Side-chain replacements in a nanobody against a carboxymuconolactone decarboxylase-like protein

The binder covered a mostly helical surface of a carboxymuconolactone decarboxylase-like domain-containing protein from Actinomycetes, where short loops and a mixture of nonpolar and charged side chains met the nanobody. All structures and effects reported here came from a computational model and were not verified by experiment.

Target sequence: MARIPPLPVREWPAEMRDALAALDPPQPRHPPAIKTGRPKGRNTLGTFAHHPALARAFFAFNGHVVRATTLSERQRELLIMRVALLRKSGYEWAQHVFLSRDAGLSDEEISRIAYGPDAPFWDPLDAALLRSTDELIEDGTITDSTWAVLASALDAKQLLDVVFTVSAYDAIARMFNAVELEMDDDLPELLARANRKLLPHNGTEATQ

Starting nanobody sequence: EVQLVESGGGLVQAGGSLRLSCVASGIKSDWFFAAWYRQPPGNERDWVATIVFYVTIAADSVKGRFTVSRDNAKNTLYLQMNSLEPEDTATYYCWDNKFKIWGQGTLVTVSS

Backbone model:
């Protein structure tokens, strides 16, 4: 059982409505997450529901990181998946396998994230994104050589988004680990379904 | 001495099943990141399936047919292969990322 058991949806305070709304940034650059066939993050939201003021503040920040970042969705997910691995957060990893697929990563590429930045199959910018994640988590900074690769391709907004994407998901992973957050009830079936075959259209269910 | 030893390969008819095992010796692996690869005759080594934490993912060609699992008490990684096809004929290798080592491989031959 988690150290802070998630509140059931029926017990969420009314203030949680404003907190959830903060996940939607005022000028989104990326489409909203598709609801059908995707994890809902129920245990994460139910944990935050104990503290709606904190949830609102954090969701405003995380809403930017997910939907308004100046990074591509692919770049965002490379950073987040690497954080999840380094912080040993199976919860964060599993949730973001779905977002990584939606961002266009193949399952082979998702597997490759766990090998790390030194693997020979990464192009230089992707390797530098993974390496900067390792450096930020281990040393709290980015080395000159890694920075030079990032800065050759990314502008100041994008470089800030690298740092704060790693930071946001390091914070979330620490919360998941500290409260011993359990796997969401819907996740085992969603993982099994995704491993069978993809739908004909990415992010859209086939209609009759 | 640290080794991975695959077993369970052999000759099987199309439509059949096999379960491969990969046992670690000289180490205690938690198998939190491990993978299966295969090398078809005359071809390069291809990724088959990976387990990270409790999430398994697989190549499109084997998705729905092959399943990775582990038993940490036995220090063993498994590959359950169902609905085998002649195209699955290959030497199968396990990989442990913590120690960055390969096994020696086990041959699977699927006949028509």
């Amino acid at each position: 059982m988690a150290r802070i058991p998630p509140l059931p949806v029926r017990e969420w305070p009314a203030e949680m409505r404003d907190a959830l709304a903060a996940l939607d940034p005022p000028q989104p650059r990326h489409p909203p997450a598709i609801k059908t066939g995707r994890p809902k993050g129920r245990n994460t939201l139910g944990t935050f529901a104990h503290h709606p003021a904190l949830a609102r503040a954090f969701f405003a920040f995380n809403g930017h990181v997910v939907r308004a970042t100046t990074l591509s969705e692919r770049q965002r997910e490379l950073l987040i998946m690497r954080v999840a691995l380094l912080r040993k957060s199976g919860y964060e990893w599993a949730q973001h396998v779905f977002l990584s697929r939606d961002a266009g990563l193949s399952d082979e590429e998702i597997s490759r994230i766990a090998y790390g930045p030194d693997a020979p199959f990464w192009d230089p910018l992707d390797a530098a994104l993974l390496r900067s994640t390792d450096e930020l988590i281990e040393d709290g900074t980015i080395t000159d050589s890694t920075w030079a690769v990032l800065a050759s391709a990314l502008d100041a907004k994008q470089l800030l988004d690298v740092v704060f994407t790693v930071s946001a998901y390091d914070a979330i992973a620490r919360m998941f680990n500290a409260v011993e957050l359990e796997m969401d009830d819907d996740l085992p079936e969603l993982l099994a379904r995704a491993n069978r075959k993809l739908l004909p259209h990415n992010g859209t269910e086939a209609t009759q | 001495e640290v080794q991975l030893v695959e077993s369970g390969g052999g000759l099987v008819q199309a439509g059949g099943s096999l379960r491969l095992s990969c046992v670690a010796s000289g180490i205690k692996s938690d198998w939190f990141f491990a993978a299966w690869y295969r090398q078809p005759p005359g071809n390069e080594r291809d990724w088959v399936a990976t387990i990270v934490f409790y999430v398994t993912i697989a190549a499109d060609s084997v998705k729905g047919r092959f399943t990775v699992s582990r038993d940490n008490a036995k220090n063993t990684l498994y590959l359950q292969m169902n609905s085998l096809e002649p195209e699955d004929t290959a030497t199968y290798y396990c990989w442990d990322n913590k120690f960055k080592i390969w096994g020696q491989g086990t041959l699977v031959t699927v006949s028509s």

Numbering was sequential along each chain, without an antibody scheme. Each mutant was built on and compared with the template, the best design up to that point. Below, replaced residues belong to the binder and the partners they touch belong to the target.

The first mutant combined A35L, Y54W, V55F and W95M. In CDR2, Tyr54 had hydrogen-bonded to the backbone of Gly90 and Tyr91, and Val55 had rested on Trp93, Ala94 and Leu191. Trp95 had lain against Tyr115, which Ala35 only grazed. Computed binding went down sharply. Leu35 reached Tyr115, but Met95 left it, Trp54 made neither hydrogen bond, and Phe55 moved to Val97 and Arg101. The binder shifted, possibly to accommodate the larger rings.

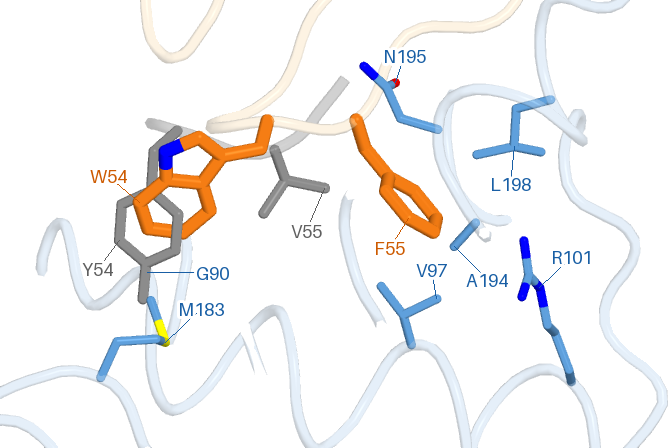
Y54W and V55F near target Gly90, Val97, Arg101 and Met183, with old side chains gray, new ones orange and target residues blue. Each close-up shows one of several predicted models, with close polar atoms joined by dashes; some don't hold up in repeat predictions, and the text doesn't count them.

The next replacements were F53P, Y54R, W95R and K100R. Phe53 had nestled among Leu85, Lys88, Ser89, Gly90 and Trp93, next to Tyr54, while Trp95 touched Tyr115 and Lys100 had no steady partner. The predicted effect was strongly negative. The model could not place this binder reliably, perhaps because aromatic contacts had been removed at both ends of the site.

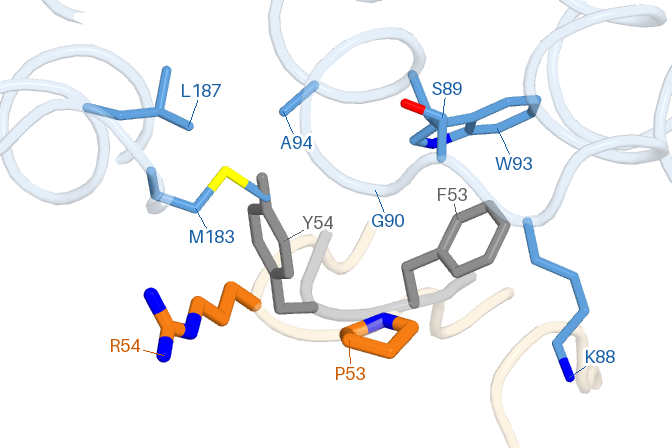
Y54R and F53P near target Lys88, Gly90, Trp93 and Met183.

F32R, F33L, F53I and Y54W altered that same CDR2 pair and two CDR1 rings: Phe32, which had touched Leu85, and Phe33, which had covered Ala114 and Tyr115. This mutant came out far behind in the prediction. Arg32 hydrogen-bonded to the Lys88 backbone, but Leu33 turned to Leu85, Ile53 lost Leu85 and Trp93, and Trp54 again lacked the backbone bonds. The aliphatic side chains probably covered less surface than the rings had.

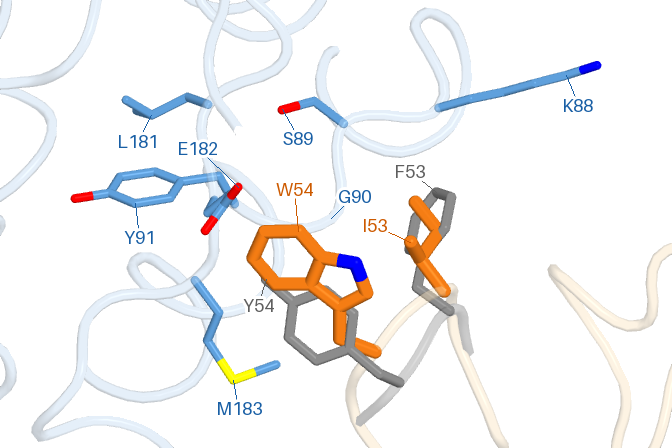
Y54W and F53I near target Lys88, Gly90, Tyr91 and Met183.

T50P, F53N, Y54G and N97P followed. Besides the pair at the Gly90 loop, they changed Thr50, a hydrogen-bond partner of Ser111, and Asn97, a CDR3 residue that brushed Ala114 and Tyr115. They were predicted to weaken binding greatly. No reliable arrangement emerged, plausibly because both rings were gone and proline constrained the backbone.

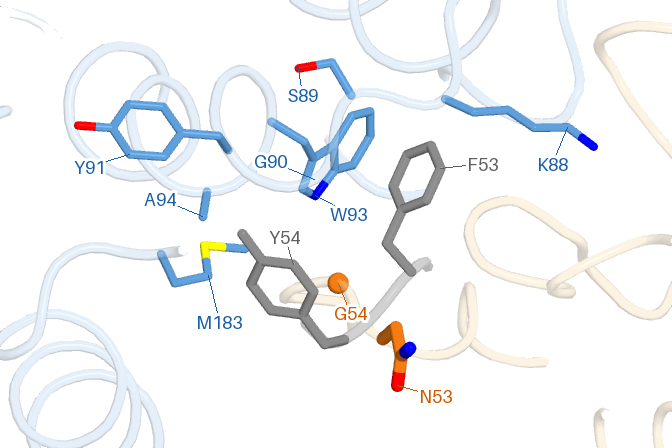
F53N and Y54G near target Lys88, Gly90, Trp93 and Met183.

V52L and I57Q replaced a valine lying on Trp93 and an isoleucine set against Asp107, Ile110 and Ser111. Computed binding fell steeply. Leu52 added Leu85, and Gln57 hydrogen-bonded to Asp107 but left Ser111, while the binder's Gly64 lost its backbone bond to target Asn195. A polar amide may have suited the surface around Ile110 poorly, although crowding by Leu52 could not be excluded.

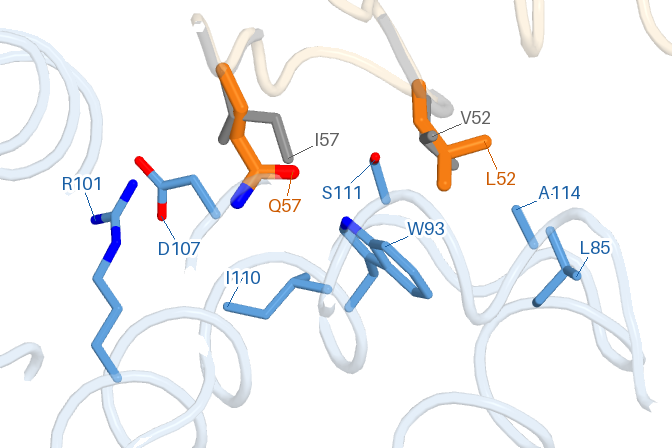
I57Q and V52L near target Trp93, Asp107, Ile110 and Ser111.

F53Y, Y54F, V55I and N97D changed the three CDR2 residues around Gly90, Trp93 and Ala94, plus the asparagine near Ala114. The predicted effect was large and negative. Ile55 kept its partners, but Tyr53 touched only Gly90 and Met183, and Phe54 lacked a hydroxyl for the backbone bonds. The binder shifted and lost its bonds to Asn195, suggesting that the placement of the hydroxyl mattered.

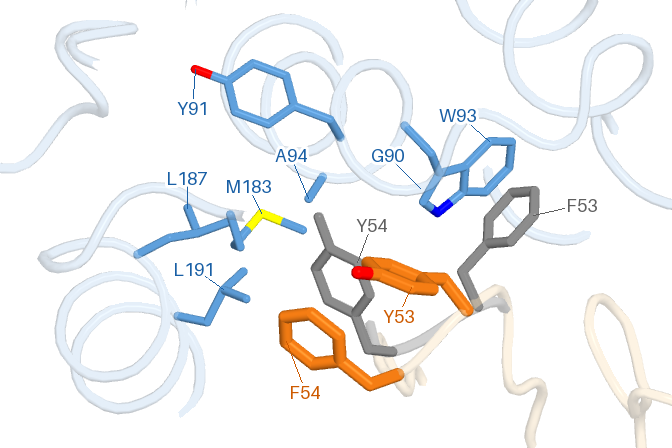
Y54F and F53Y near target Gly90, Tyr91, Trp93 and Met183.

I57L and N97G exchanged the isoleucine on Asp107, Ile110 and Ser111 and the asparagine skimming Ala114 and Tyr115. The mutant came out ahead in the prediction and became the template. Leu57 kept the same partners and Gly97 had no steady one, so the contacts did not explain the gain. Leucine may have fitted more comfortably, but neither replacement was tested alone.

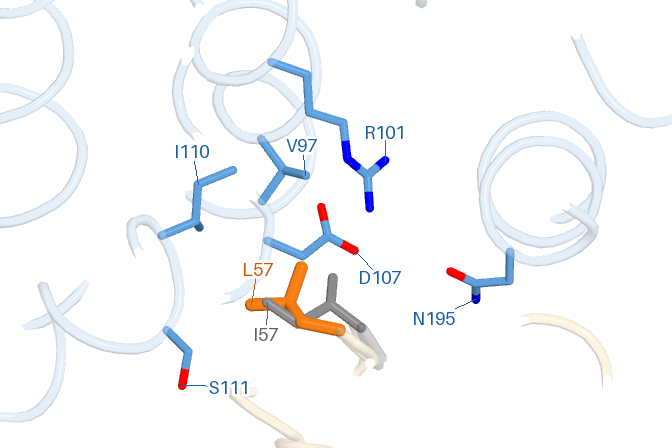
I57L near target Asp107, Ile110 and Ser111.

F32Y and A35N changed residues that, in this template, only grazed Leu85 and Tyr115, respectively. Computed binding stayed about level, and the template was retained. Tyr32 settled against Leu85 and Lys88, whereas Asn35 made no lasting contact and the binder's Thr50 lost its bond to target Ser111. Small gains and losses may have cancelled.

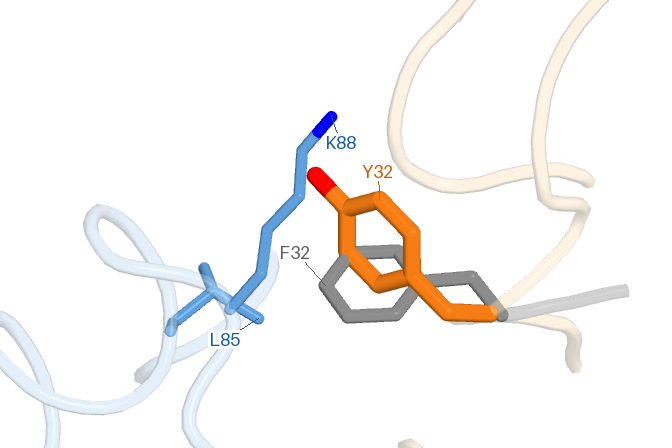
F32Y near target Leu85 and Lys88.

L57N and A58T replaced the leucine spanning Asp107, Ile110 and Ser111 and an alanine just within reach of Asp107. They were predicted to weaken binding severely. Asn57 held only Asp107, Thr58 added nothing, and the binder's Tyr37 lost its hydrogen bond to target Tyr115. Losing nonpolar cover over Ile110 was a likely contributor.

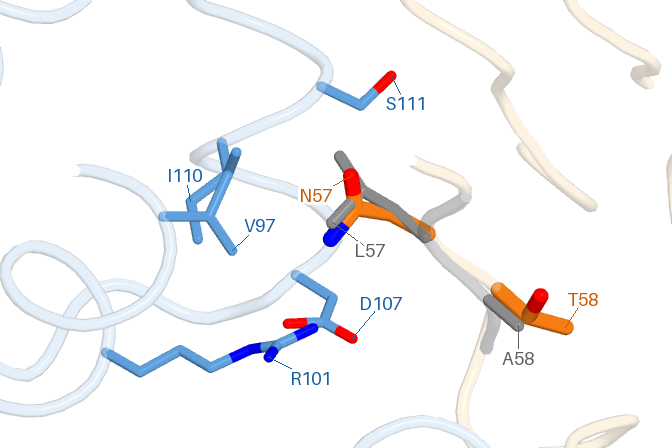
L57N and A58T near target Asp107, Ile110 and Ser111.

Another mutant carried S29E, W31S, F32I and T56P. Ser29 and Trp31 had no steady partners, Phe32 brushed Leu85, and Thr56 hydrogen-bonded to Asn195. Computed binding went up, and all four replacements passed into the template. Glu29 and Ser31 stayed clear of the target, Ile32 leaned on Lys88, and Pro56 gave up the hydrogen bond, only skimming Arg101 and Asn195. Proline may have stiffened CDR2 in a favorable shape, although its contribution was not isolated.

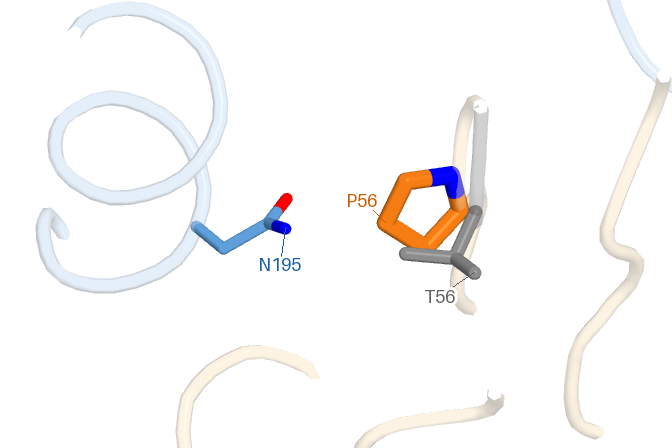
T56P near target Asn195.

L57Y and A58G altered the leucine beside Ile110 and Ala58, whose backbone now hydrogen-bonded to Asp107. The mutant finished far behind in the prediction. Tyr57 kept the leucine's partners and bonded to Trp93, but Gly58 lost its hold, and the binder's Trp47 left target Asp107 and Ser111. The bulky ring may have displaced its neighbors, or glycine may have loosened the backbone.

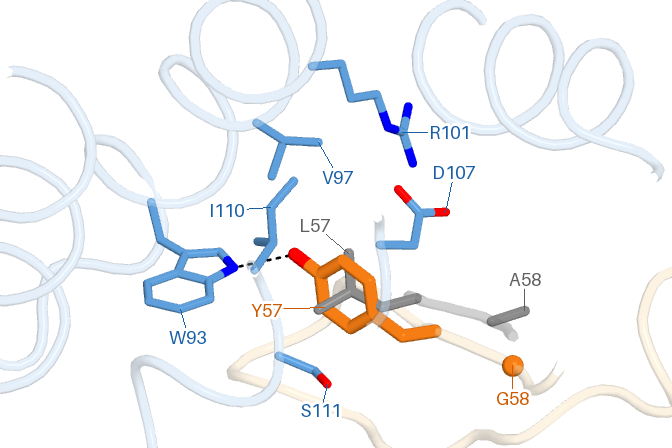
L57Y and A58G near target Trp93, Asp107, Ile110 and Ser111.

F33R, F53W, Y54L and A58Y changed the ring on Ala114 and Tyr115, both rings at the Gly90 loop, and the alanine bonded to Asp107. The predicted effect was negative, though moderate in size. Trp53 retained all of the phenylalanine's partners and Tyr58 kept the backbone bond, which perhaps limited the loss. Arg33 bonded to the Ala114 backbone but left Tyr115, and Leu54 touched only Met183.

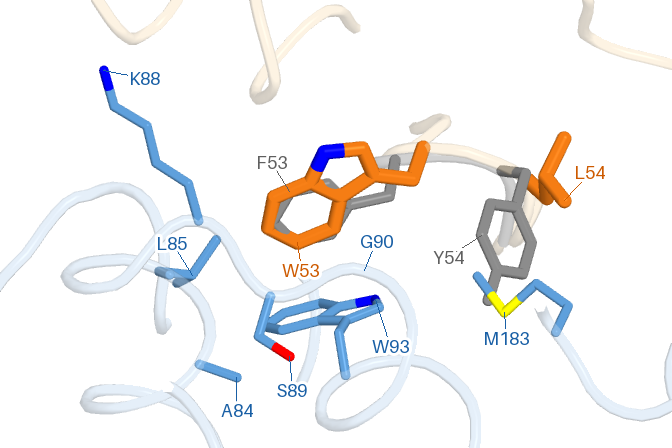
F53W and Y54L near target Leu85, Gly90, Trp93 and Met183.

F33M, F53L, P56W and L57Q replaced residues that had faced Tyr115, Trp93, Asn195 and Ile110, respectively. Computed binding dropped substantially. Met33 kept its partners, the Trp56 backbone bonded to Asn195, and Gln57 bonded to Asp107, but Leu53 lost Leu85 and Trp93. The added hydrogen bonds apparently did not make up for poorer nonpolar packing.

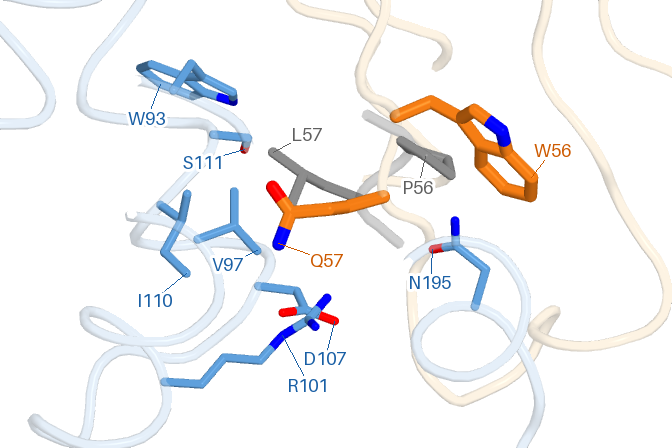
L57Q and P56W near target Asp107, Ile110 and Asn195.

F33Y, F53L, V55I and L57V changed the ring over Tyr115, the ring between Leu85 and Trp93, a valine now also touching Val97, and the leucine on Ile110. This set was predicted to weaken binding considerably. Tyr33 kept its contacts, but Leu53 lost Leu85 and Ser89, Ile55 lost Val97, and Val57 reached only Asp107. The binder's Tyr37 and Tyr54 also lost their hydrogen bonds, suggesting that shape mattered as well as hydrophobicity.

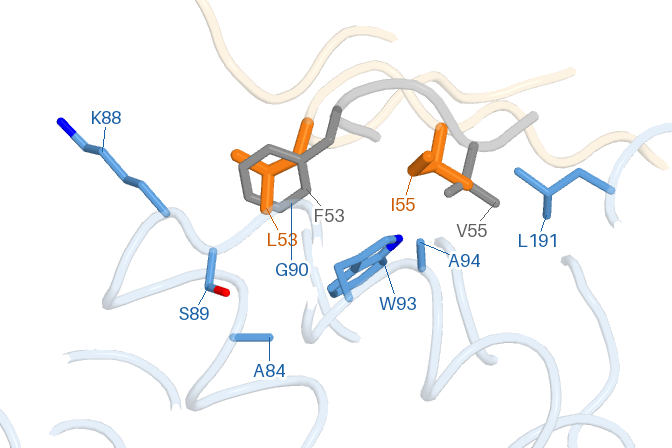
F53L and V55I near target Lys88, Gly90, Trp93 and Leu191.

F33L, F53S, Y54F and L57F again altered the rings at Tyr115 and the Gly90 loop, together with the leucine at Ile110. The mutant came out far behind in the prediction. Leu33 left Tyr115, Ser53 scarcely reached Gly90, and Phe54 lost the backbone bond. Phe57 extended to Trp93 and Val97, but the binder's Ala58 lost its bond to target Asp107. The wider reach probably could not offset these losses.

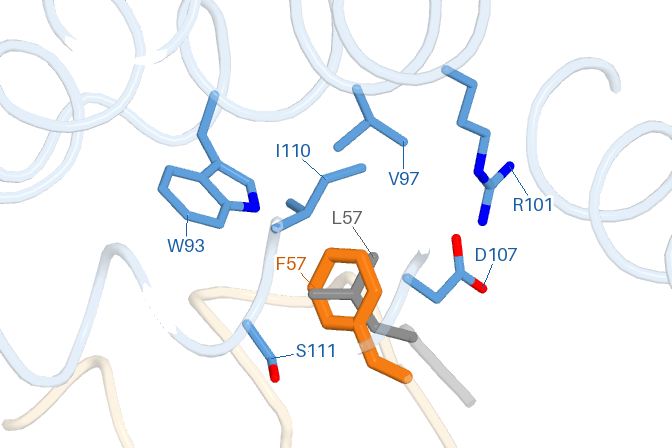
L57F near target Trp93, Val97, Asp107 and Ile110.

The best design overall carried S29E, W31S, F32I, T56P, I57L and N97G. It was predicted to bind far more strongly than the starting nanobody, through a confidently modelled interface.

Final nanobody sequence: EVQLVESGGGLVQAGGSLRLSCVASGIKEDSIFAAWYRQPPGNERDWVATIVFYVPLAADSVKGRFTVSRDNAKNTLYLQMNSLEPEDTATYYCWDGKFKIWGQGTLVTVSS

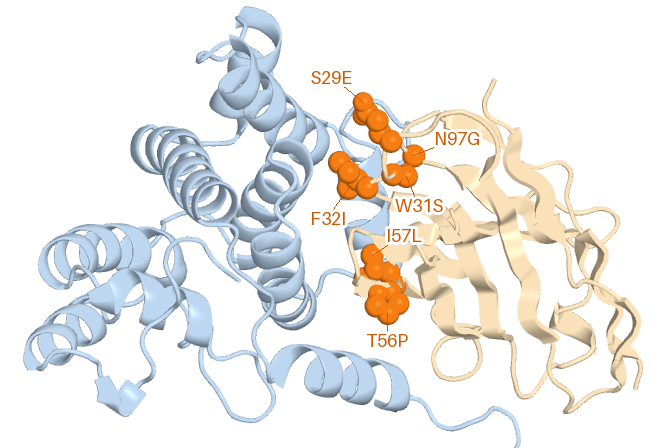
The final complex, with the target pale blue, the binder pale orange and side chains that differ from the start shown as orange spheres.

Although replacements were always made in groups, the predictions favored an interface led by CDR2. The binder's Phe53 supplied a flat ring between target Leu85 and Trp93, its Tyr54 a ring and a hydroxyl for the target's Gly90 backbone, and its Val52 and Val55 compact nonpolar groups against target Trp93. Binder position 57 did best with leucine over target Ile110, while the Ala58 backbone and Lys63 side chain of the binder engaged target Asp107. Binder Phe33, Tyr37 and Trp95 surrounded target Tyr115, and binder Trp47 and Thr50 met target Ser111. The model tolerated change at the binder's peripheral positions 29, 31, 32 and 97, and proline at 56. It disfavored mutants that removed the ring at 53, replaced Tyr54, enlarged Val55, or put a polar, shorter or aromatic side chain at 57, even when they gained a hydrogen bond.